The target is kynurenine formamidase (BNA7) from Scheffersomyces stipitis.

Target sequence: MSEKIVFYGKEQLQRIRIFNYSESNDKTLIVLHGGGWRDPRNSYNDFEDMANYILEEKKATNINIIGIDYRLSPFIKHPVHLIDVLTAFRYILENYKTGQLSIVGHSVGATLLLEILNYVEIIQTGLEQLETSEPSIEELQTLFDFISKNLTFKTMYFLDGIYDVRALLEEYPSYDFFVKSAFVSTVAIEEASQLSWKQHNEAFKIAVDKYEILHSLEDELLSLNQPKLFAKYLQDRKIECSFRTGNWGEHEQVYRSQAVSEHVLQNM

Starting nanobody, numbered sequentially along the chain: EVQLVESGGGLVQPGGSLRLSCAASGFTFDEYNMTWVRQAPGKGLEWVAVIDQDGEKTDYVDSVKGRFTISRDNAKKSLYLQMNSLRAEDTAVYYCARMGSWKEKTWFDYRGQGTLVTVSS

A model of the two together, with the target as the first chain:
């Protein structure tokens, strides 16, 4: 596996890790870490064990693995994490032949995957809550145009995710300390949650062939309530999804589980 | 061993000022975001301010914005909180803390013993 780091922006965390790459590979797995929007101990390196399992232990061929880092709260706020993720995708698609894309999002990484499905409204509304001049309207429109034309996924894997922040805070009131660090206000939290769960008469902004929901029964931080809410959301919209559970370790161990890595490998 | 030692607390009149200091040891100080948290009598911990590793980015709870200033000196391994225009509701024990992961279920992984600030006429 490679230690190659590439920057898609000016800030230290606006970076990706290339675990491996060949332009002859026809599949690419993107890995997206969690950590409550704020924890600098979480990074694309959370997925080293998954990458090692796929590339070195199983010796899978024809697969690239690329990890995305993004800027963290409290110094930036929603929707800047999502803007960074989309900017990373633009960089990847401009500079690498990826073939068919799949993505794993863990915890808040899964939140960001949900937000990608309706990124235009989420980013526009979130930026209205921030008093910032960056990105400019033109820069944002250029990014949106690129993403709408170029970004699709074979499979999205949602691993021990957070999907409904309001329901999260109702179940775990003590989690408000990290949620409040990621959003400028309670109003911003409510709007982001509503836009993620908005009933749509139109297709999502990003085409996705398969939705895979994974949740460790041993997760000490998140109950099954979150993935059940998301599975019901997809079912209500007539979107087929797989929902799987297993004994895959605690919250920060699940992405290190060989069983999870094997499932990801088999279903790409 | 991580150690954080606060100083500079005391009794002050409303509208007054105090400067809190924190001496850090036992870890690579400039690799961590640092924070101040406080606990008012009979209440839980409240996050007050945070500063990034090189001291260029800061954030504050709304109730202290414009009145409090967090700063750090990495050469001295020290964290500071300048508190101006103090109000009775600022009365609390103030803790210097190293910003932790959300998985520690709190704002920090280590804190000091705190320094008491009392704002009273």
């Amino acid at each position: 596996m490679s230690e190659k780091i590439v920057f898609y922006g000016k800030e230290q965390l606006q970076r990706i890790r290339i675990f491996n790459y060949s332009e002859s590979n026809d599949k690419t797995l993107i890995v997206l870490h969690g950590g409550g929007w704020r924890d600098p101990r979480n990074s694309y390196n959370d997925f080293e064990d998954m990458a090692n399992y796929i590339l070195e232990e199983k010796k899978a061929t024809n697969i690239n693995i690329i990890g995305i880092d993004y800027r963290l709260s409290p110094f930036i706020k929603h929707p800047v994490h999502l803007i960074d993720v989309l900017t990373a995708f633009r960089y990847i698609l401009e500079n690498y032949k990826t073939g068919q894309l799949s993505i794993v999002g863990h915890s808040v990484g899964a939140t960001l995957l949900l937000e990608i499905l309706n990124y235009v409204e989420i980013i526009q509304t979130g930026l209205e809550q921030l008093e910032t001049s960056e990105p400019s309207i033109e820069e944002l429109q250029t990014l949106f145009d690129f993403i709408s034309k170029n970004l699709t996924f074979k499979t999205m894997y949602f691993l021990d995710g957070i999907y409904d922040v309001r329901a999260l805070l109702e179940e775990y009131p003590s989690y408000d300390f990290f949620v409040k660090s990621a959003f400028v206000s309670t109003v911003a939290i409510e709007e982001a949650s509503q836009l993620s769960w908005k009933q749509h008469n139109e297709a999502f902004k990003i085409a996705v062939d398969k939705y895979e929901i994974l949740h460790s029964l041993e997760d000490e931080l998140l109950s099954l309530n979150q993935p059940k809410l998301f599975a019901k959301y997809l079912q209500d919209r007539k979107i087929e999804c797989s929902f799987r559970t297993g004994n895959w370790g605690e919250h920060e161990q699940v992405y290190r589980s060989q069983a999870v890595s094997e499932h990801v490998l088999q279903n790409m | 061993e991580v150690q954080l030692v606060e100083s500079g607390g005391g009794l002050v009149q409303p509208g007054g000022s105090l400067r809190l200091s924190c001496a850090a040891s036992g870890f690579t100080f400039d690799e961590y975001n640092m924070t101040w948290v406080r606990q008012a009598p009979g209440k839980g911990l409240e996050w007050v301010a945070v500063i990034d590793q090189d001291g260029e980015k800061t954030d504050y709870v709304d109730s202290v914005k414009g009145r409090f200033t967090i700063s750090r000196d990495n050469a001295k391994k020290s964290l500071y909180l300048q508190m101006n225009s103090l109000r009775a509701e600022d009365t609390a024990v103030y803790y210097c803390a190293r910003m932790g992961s959300w998985k520690e279920k709190t704002w920090f992984d280590y804190r000091g013993q705190g320094t008491l600030v009392t704002v009273s006429s």

Every structure and binding outcome here comes from prediction, and none from measurement.

Trial 1 is Asn33Gly, in the binder's CDR1, and computed binding goes down. Asn33 rests against Phe75 in a target loop, whereas the glycine variant cannot be placed reliably on the target. Losing the side chain probably removes that support and may also loosen CDR1.

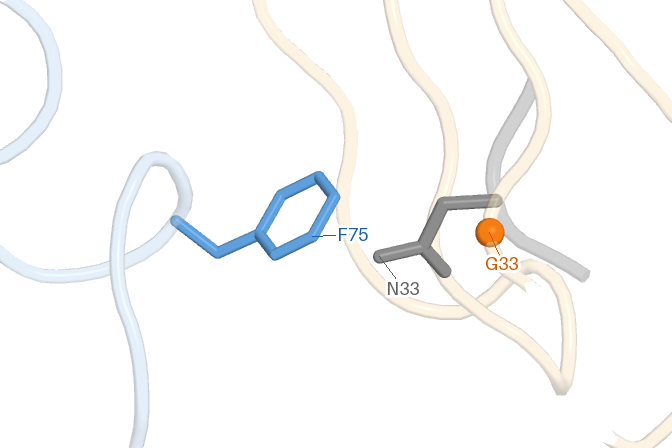
Asn33Gly beside target Phe75, with the old side chain in gray, the new residue in orange and the target in blue. These views use one predicted model apiece and draw its polar contacts as dashes; only those that persist from model to model count as bonds in the text.

Trial 2, Asn33His, is predicted to be harmless but brings no clear gain. Histidine lies against target Phe75 as asparagine does, and its small ring finds no additional partner. The starting design remains the baseline.

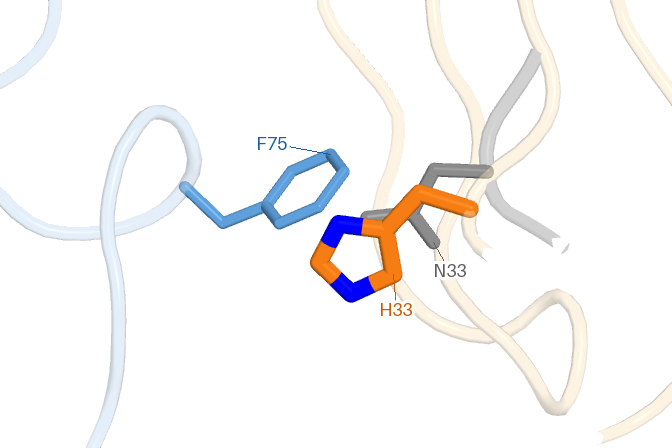
Asn33His with target Phe75.

In trial 3, Lys105Phe in CDR3, the predicted effect is negative. Lys105 only grazes target Phe177, and the variant gives no dependable binding arrangement. So slight a contact does not explain the loss.

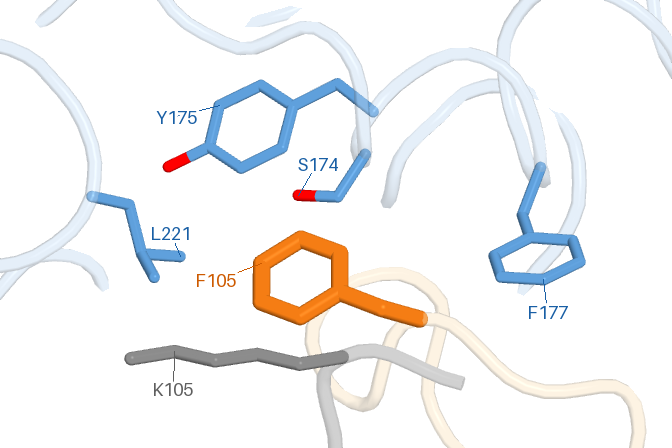
Lys105Phe near target Ser174, Tyr175, Phe177 and Leu221.

Trial 4 is Asn33Tyr, and the modelled interaction gets much stronger. Tyrosine keeps the contact with target Phe75 and also reaches target Pro40. Elsewhere, binder Trp102 gains a backbone hydrogen bond to target Asp39, and binder Arg98 no longer sits close to the like charge of target Arg41. The likely advantage is a ring large enough to span two nonpolar loop residues, which neither asparagine nor histidine does. This variant becomes the baseline.

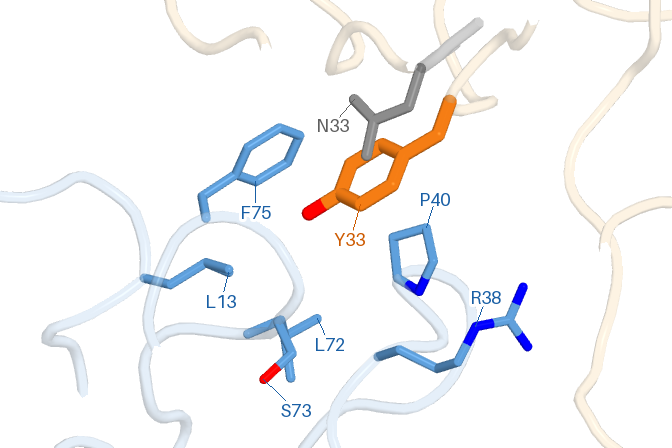
Asn33Tyr among target residues including Arg38, Pro40, Leu72 and Phe75.

Trial 5, Lys105Met, is predicted to be harmful. In the current baseline, Lys105 leans on target Tyr175. Methionine keeps that contact and adds target Phe178, but binder Trp102 loses its own contact with Tyr175. Backbone hydrogen bonds around target Arg38 and Arg41 rearrange, and binder Arg98 again approaches Arg41. Since both nonpolar replacements fare worse, lysine's charged tip may help CDR3 sit properly. Lys105 stays.

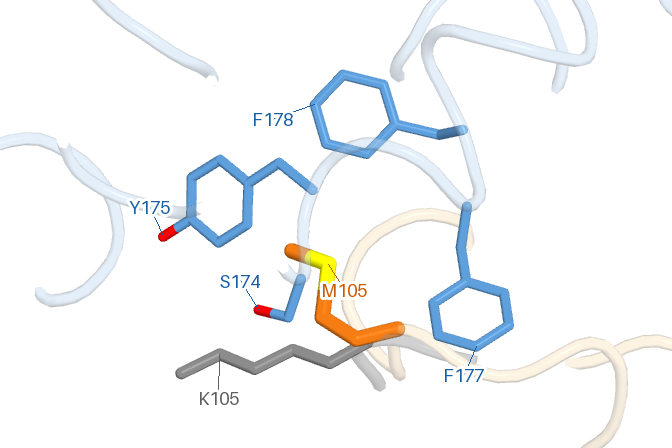
Lys105Met beside target Ser174, Tyr175, Phe177 and Phe178.

With trial 6, Asp52Tyr in CDR2, computed binding goes down sharply. Asp52 sits against target Phe75, and the tyrosine variant yields no trustworthy complex. Binder Tyr33, Val50 and Lys57 also gather around Phe75, so there may be no room for another large ring.

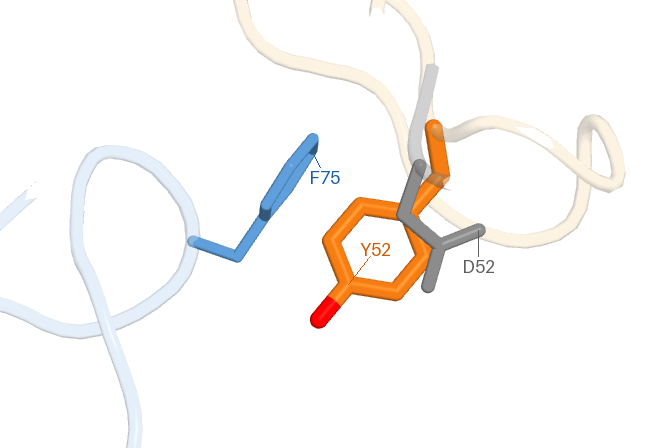
Asp52Tyr next to target Phe75.

Trial 7 is Asp52Met, and the modelled interaction gets weaker. Methionine still touches target Phe75, but binder Trp102 loses its backbone hydrogen bond to target Asp39, and binder Arg98 comes close to target Arg41. The longer side chain may be nudging the binder out of position. The baseline is unchanged.

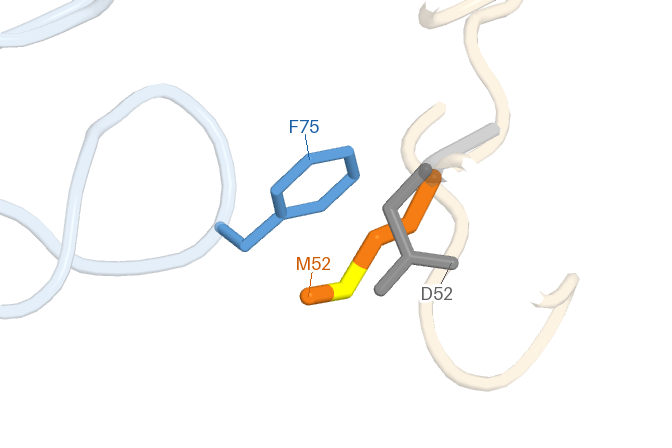
Asp52Met with target Phe75.

For trial 8, Asp52Asn, the predicted effect is slightly positive. The contact with target Phe75 is the same, so the contacts offer no direct explanation. Asparagine preserves aspartate's compact shape without its charge, which plausibly suits an aromatic neighbour while avoiding the bulk of methionine or tyrosine. Asn52 joins Tyr33 in the baseline.

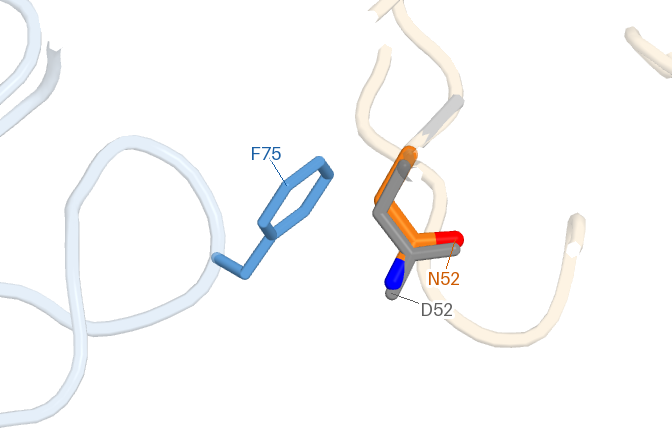
Asp52Asn beside target Phe75.

Trial 9, Trp107Tyr in CDR3, is predicted to be tolerated, with little change either way. Both rings lie against Phe177 in a target helix, and binder Trp102 picks up a contact with target Leu222. A smaller aromatic seems sufficient here, but the mutation is not carried forward.

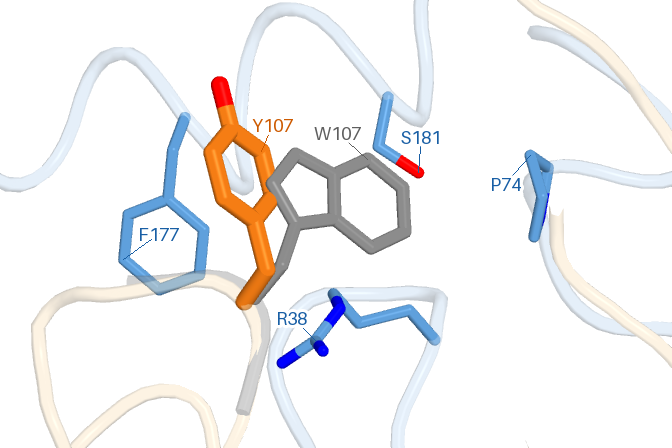
Trp107Tyr with target Arg38, Pro74, Phe177 and Ser181.

Trial 10, Lys103Glu in CDR3, is predicted to be severely damaging. Lys103 rests on target Leu221, while the glutamate variant has no reliably modelled position. Glutamate offers less hydrocarbon to the leucine, and its negative charge may be repelled by nearby target Glu220 and Glu252. The baseline keeps lysine.

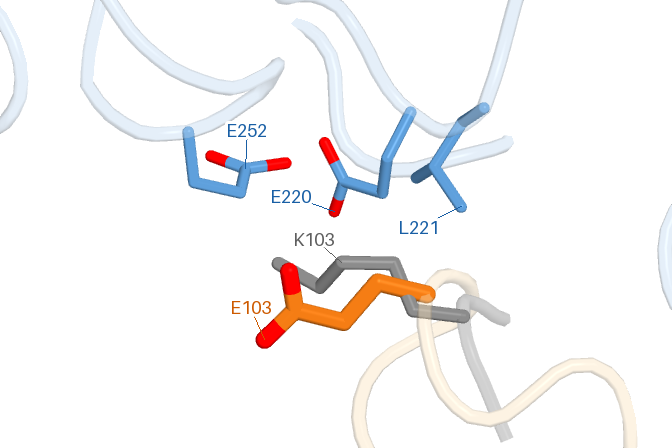
Lys103Glu near target Glu220, Leu221 and Glu252.

In trial 11, Met99Trp in CDR3, computed binding goes up substantially. Methionine contacts only target Arg38. Tryptophan retains that contact, extends to target Pro40 and Pro74, and forms a hydrogen bond to the Arg38 backbone. Binder Trp107 also gains a backbone hydrogen bond to Arg38, and binder Trp102 reaches target Leu222. The indole probably suits this spot because it offers both a broad face for the prolines and an NH donor that methionine's side chain lacks. Trp99 enters the baseline alongside Tyr33 and Asn52.

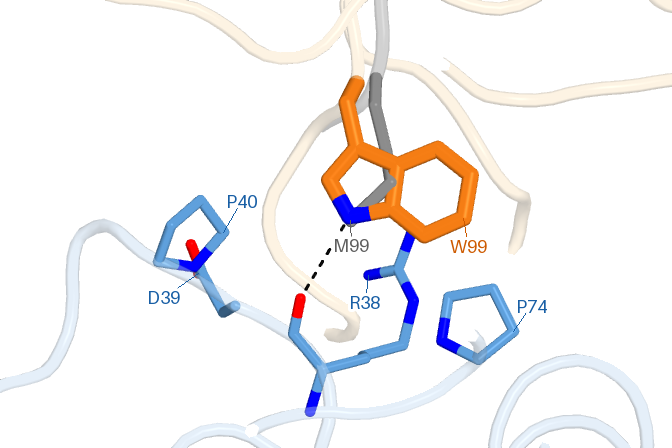
Met99Trp among target Arg38, Asp39, Pro40 and Pro74.

Trial 12 is Asp59His in CDR2, and computed binding stays about level. Either side chain lies against target Pro74 and Phe75, suggesting that this contact does not depend on a negative charge. Asp59 is retained.

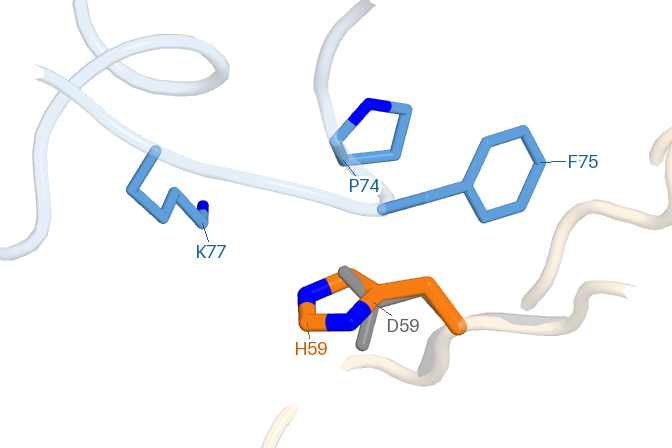
Asp59His beside target Pro74, Phe75 and Lys77.

In trial 13, Tyr32Glu in CDR1, the predicted effect is strongly negative. Tyr32 both lies against target Arg41 and hydrogen-bonds to it, and glutamate replaces these interactions with a salt bridge. CDR3 makes some new contacts, but binder Val50 and Asp59 come away from target Pro74, and binder Trp99 loses its hydrogen bond to the target Arg38 backbone. The charge pair apparently cannot substitute for a ring that helps seat the wider interface. Tyr32 stays.

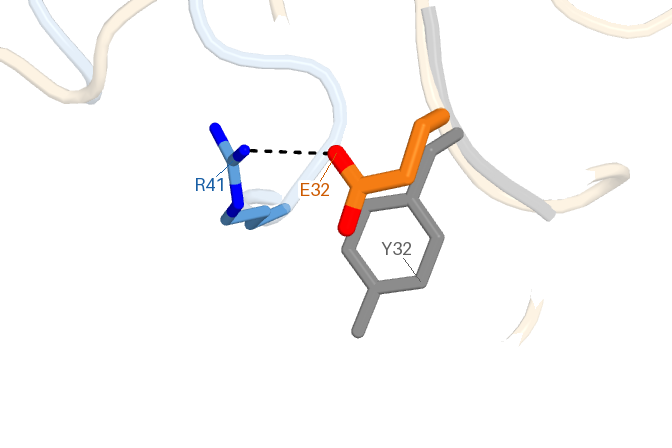
Tyr32Glu with target Arg41.

Trial 14 is Trp107Glu, and the modelled interaction gets weaker. Glutamate preserves the backbone hydrogen bond to target Arg38 and still touches target Phe177. However, binder Trp102 trades target Gly35 and Gly36 for Ile162, and binder Asp59 loses target Pro74. Binder Lys103 gains a salt bridge with target Asp39 but also nears the positive charge of target Arg41. Given that tyrosine is tolerated at position 107, an aromatic face against Phe177 probably helps keep CDR3 in place. The mutation is dropped.

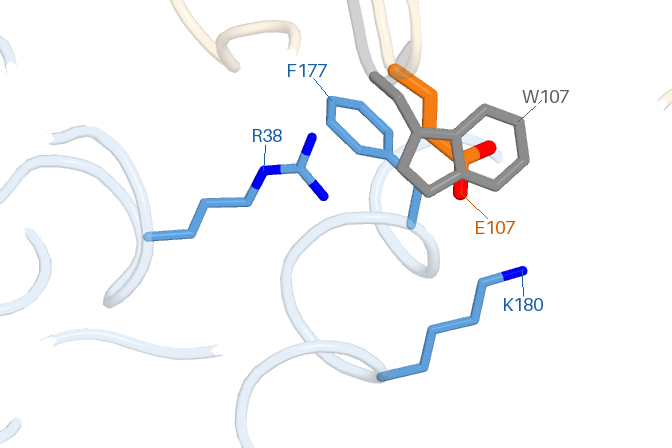
Trp107Glu near target Arg38, Phe177 and Lys180.

The best design overall is Asn33Tyr + Asp52Asn + Met99Trp. Its predicted binding is far stronger than that of the starting nanobody, and its interface is modelled with confidence.

Final sequence: EVQLVESGGGLVQPGGSLRLSCAASGFTFDEYYMTWVRQAPGKGLEWVAVINQDGEKTDYVDSVKGRFTISRDNAKKSLYLQMNSLRAEDTAVYYCARWGSWKEKTWFDYRGQGTLVTVSS

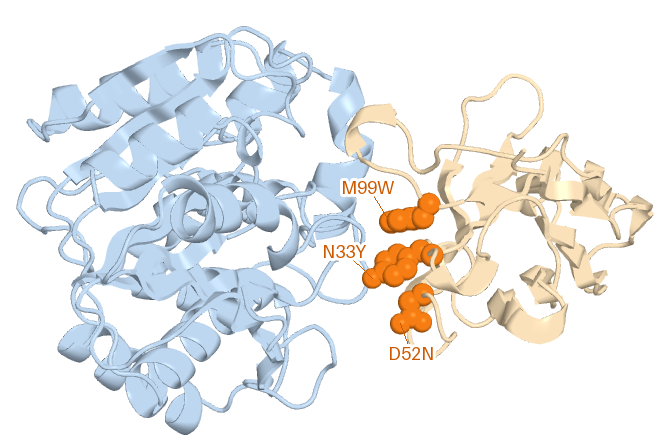
The whole final complex, with the target in pale blue, the binder in pale orange and the side chains of Asn33Tyr + Asp52Asn + Met99Trp as orange spheres.

Against this target, the predictions favor large aromatics on the loop surface formed by Arg38, Pro40, Pro74 and Phe75. Binder Tyr33 spans Pro40 and Phe75, while binder Trp99 covers both prolines and hydrogen-bonds to the Arg38 backbone. Binder position 52 does best with a compact side chain, with neutral asparagine slightly ahead of aspartate. Binder Tyr32 gives target Arg41 both a ring and a hydrogen bond, and binder Lys57 pairs with target Glu11.

In the rest of the binder's CDR3, the models favor an aromatic at 107 against target Phe177, and lysines at 103 and 105 against target Leu221 and Tyr175, respectively. Binder Trp102 nestles among target Gly35, Gly36, Tyr175, Phe178, Leu221, Leu222 and His251 and looks like an anchor, although no trial tests it. The binder changes to avoid, by these predictions, are glycine at 33, bulky residues at 52, nonpolar replacements at 105, and glutamate at 32, 103 or 107, even where it can form a salt bridge.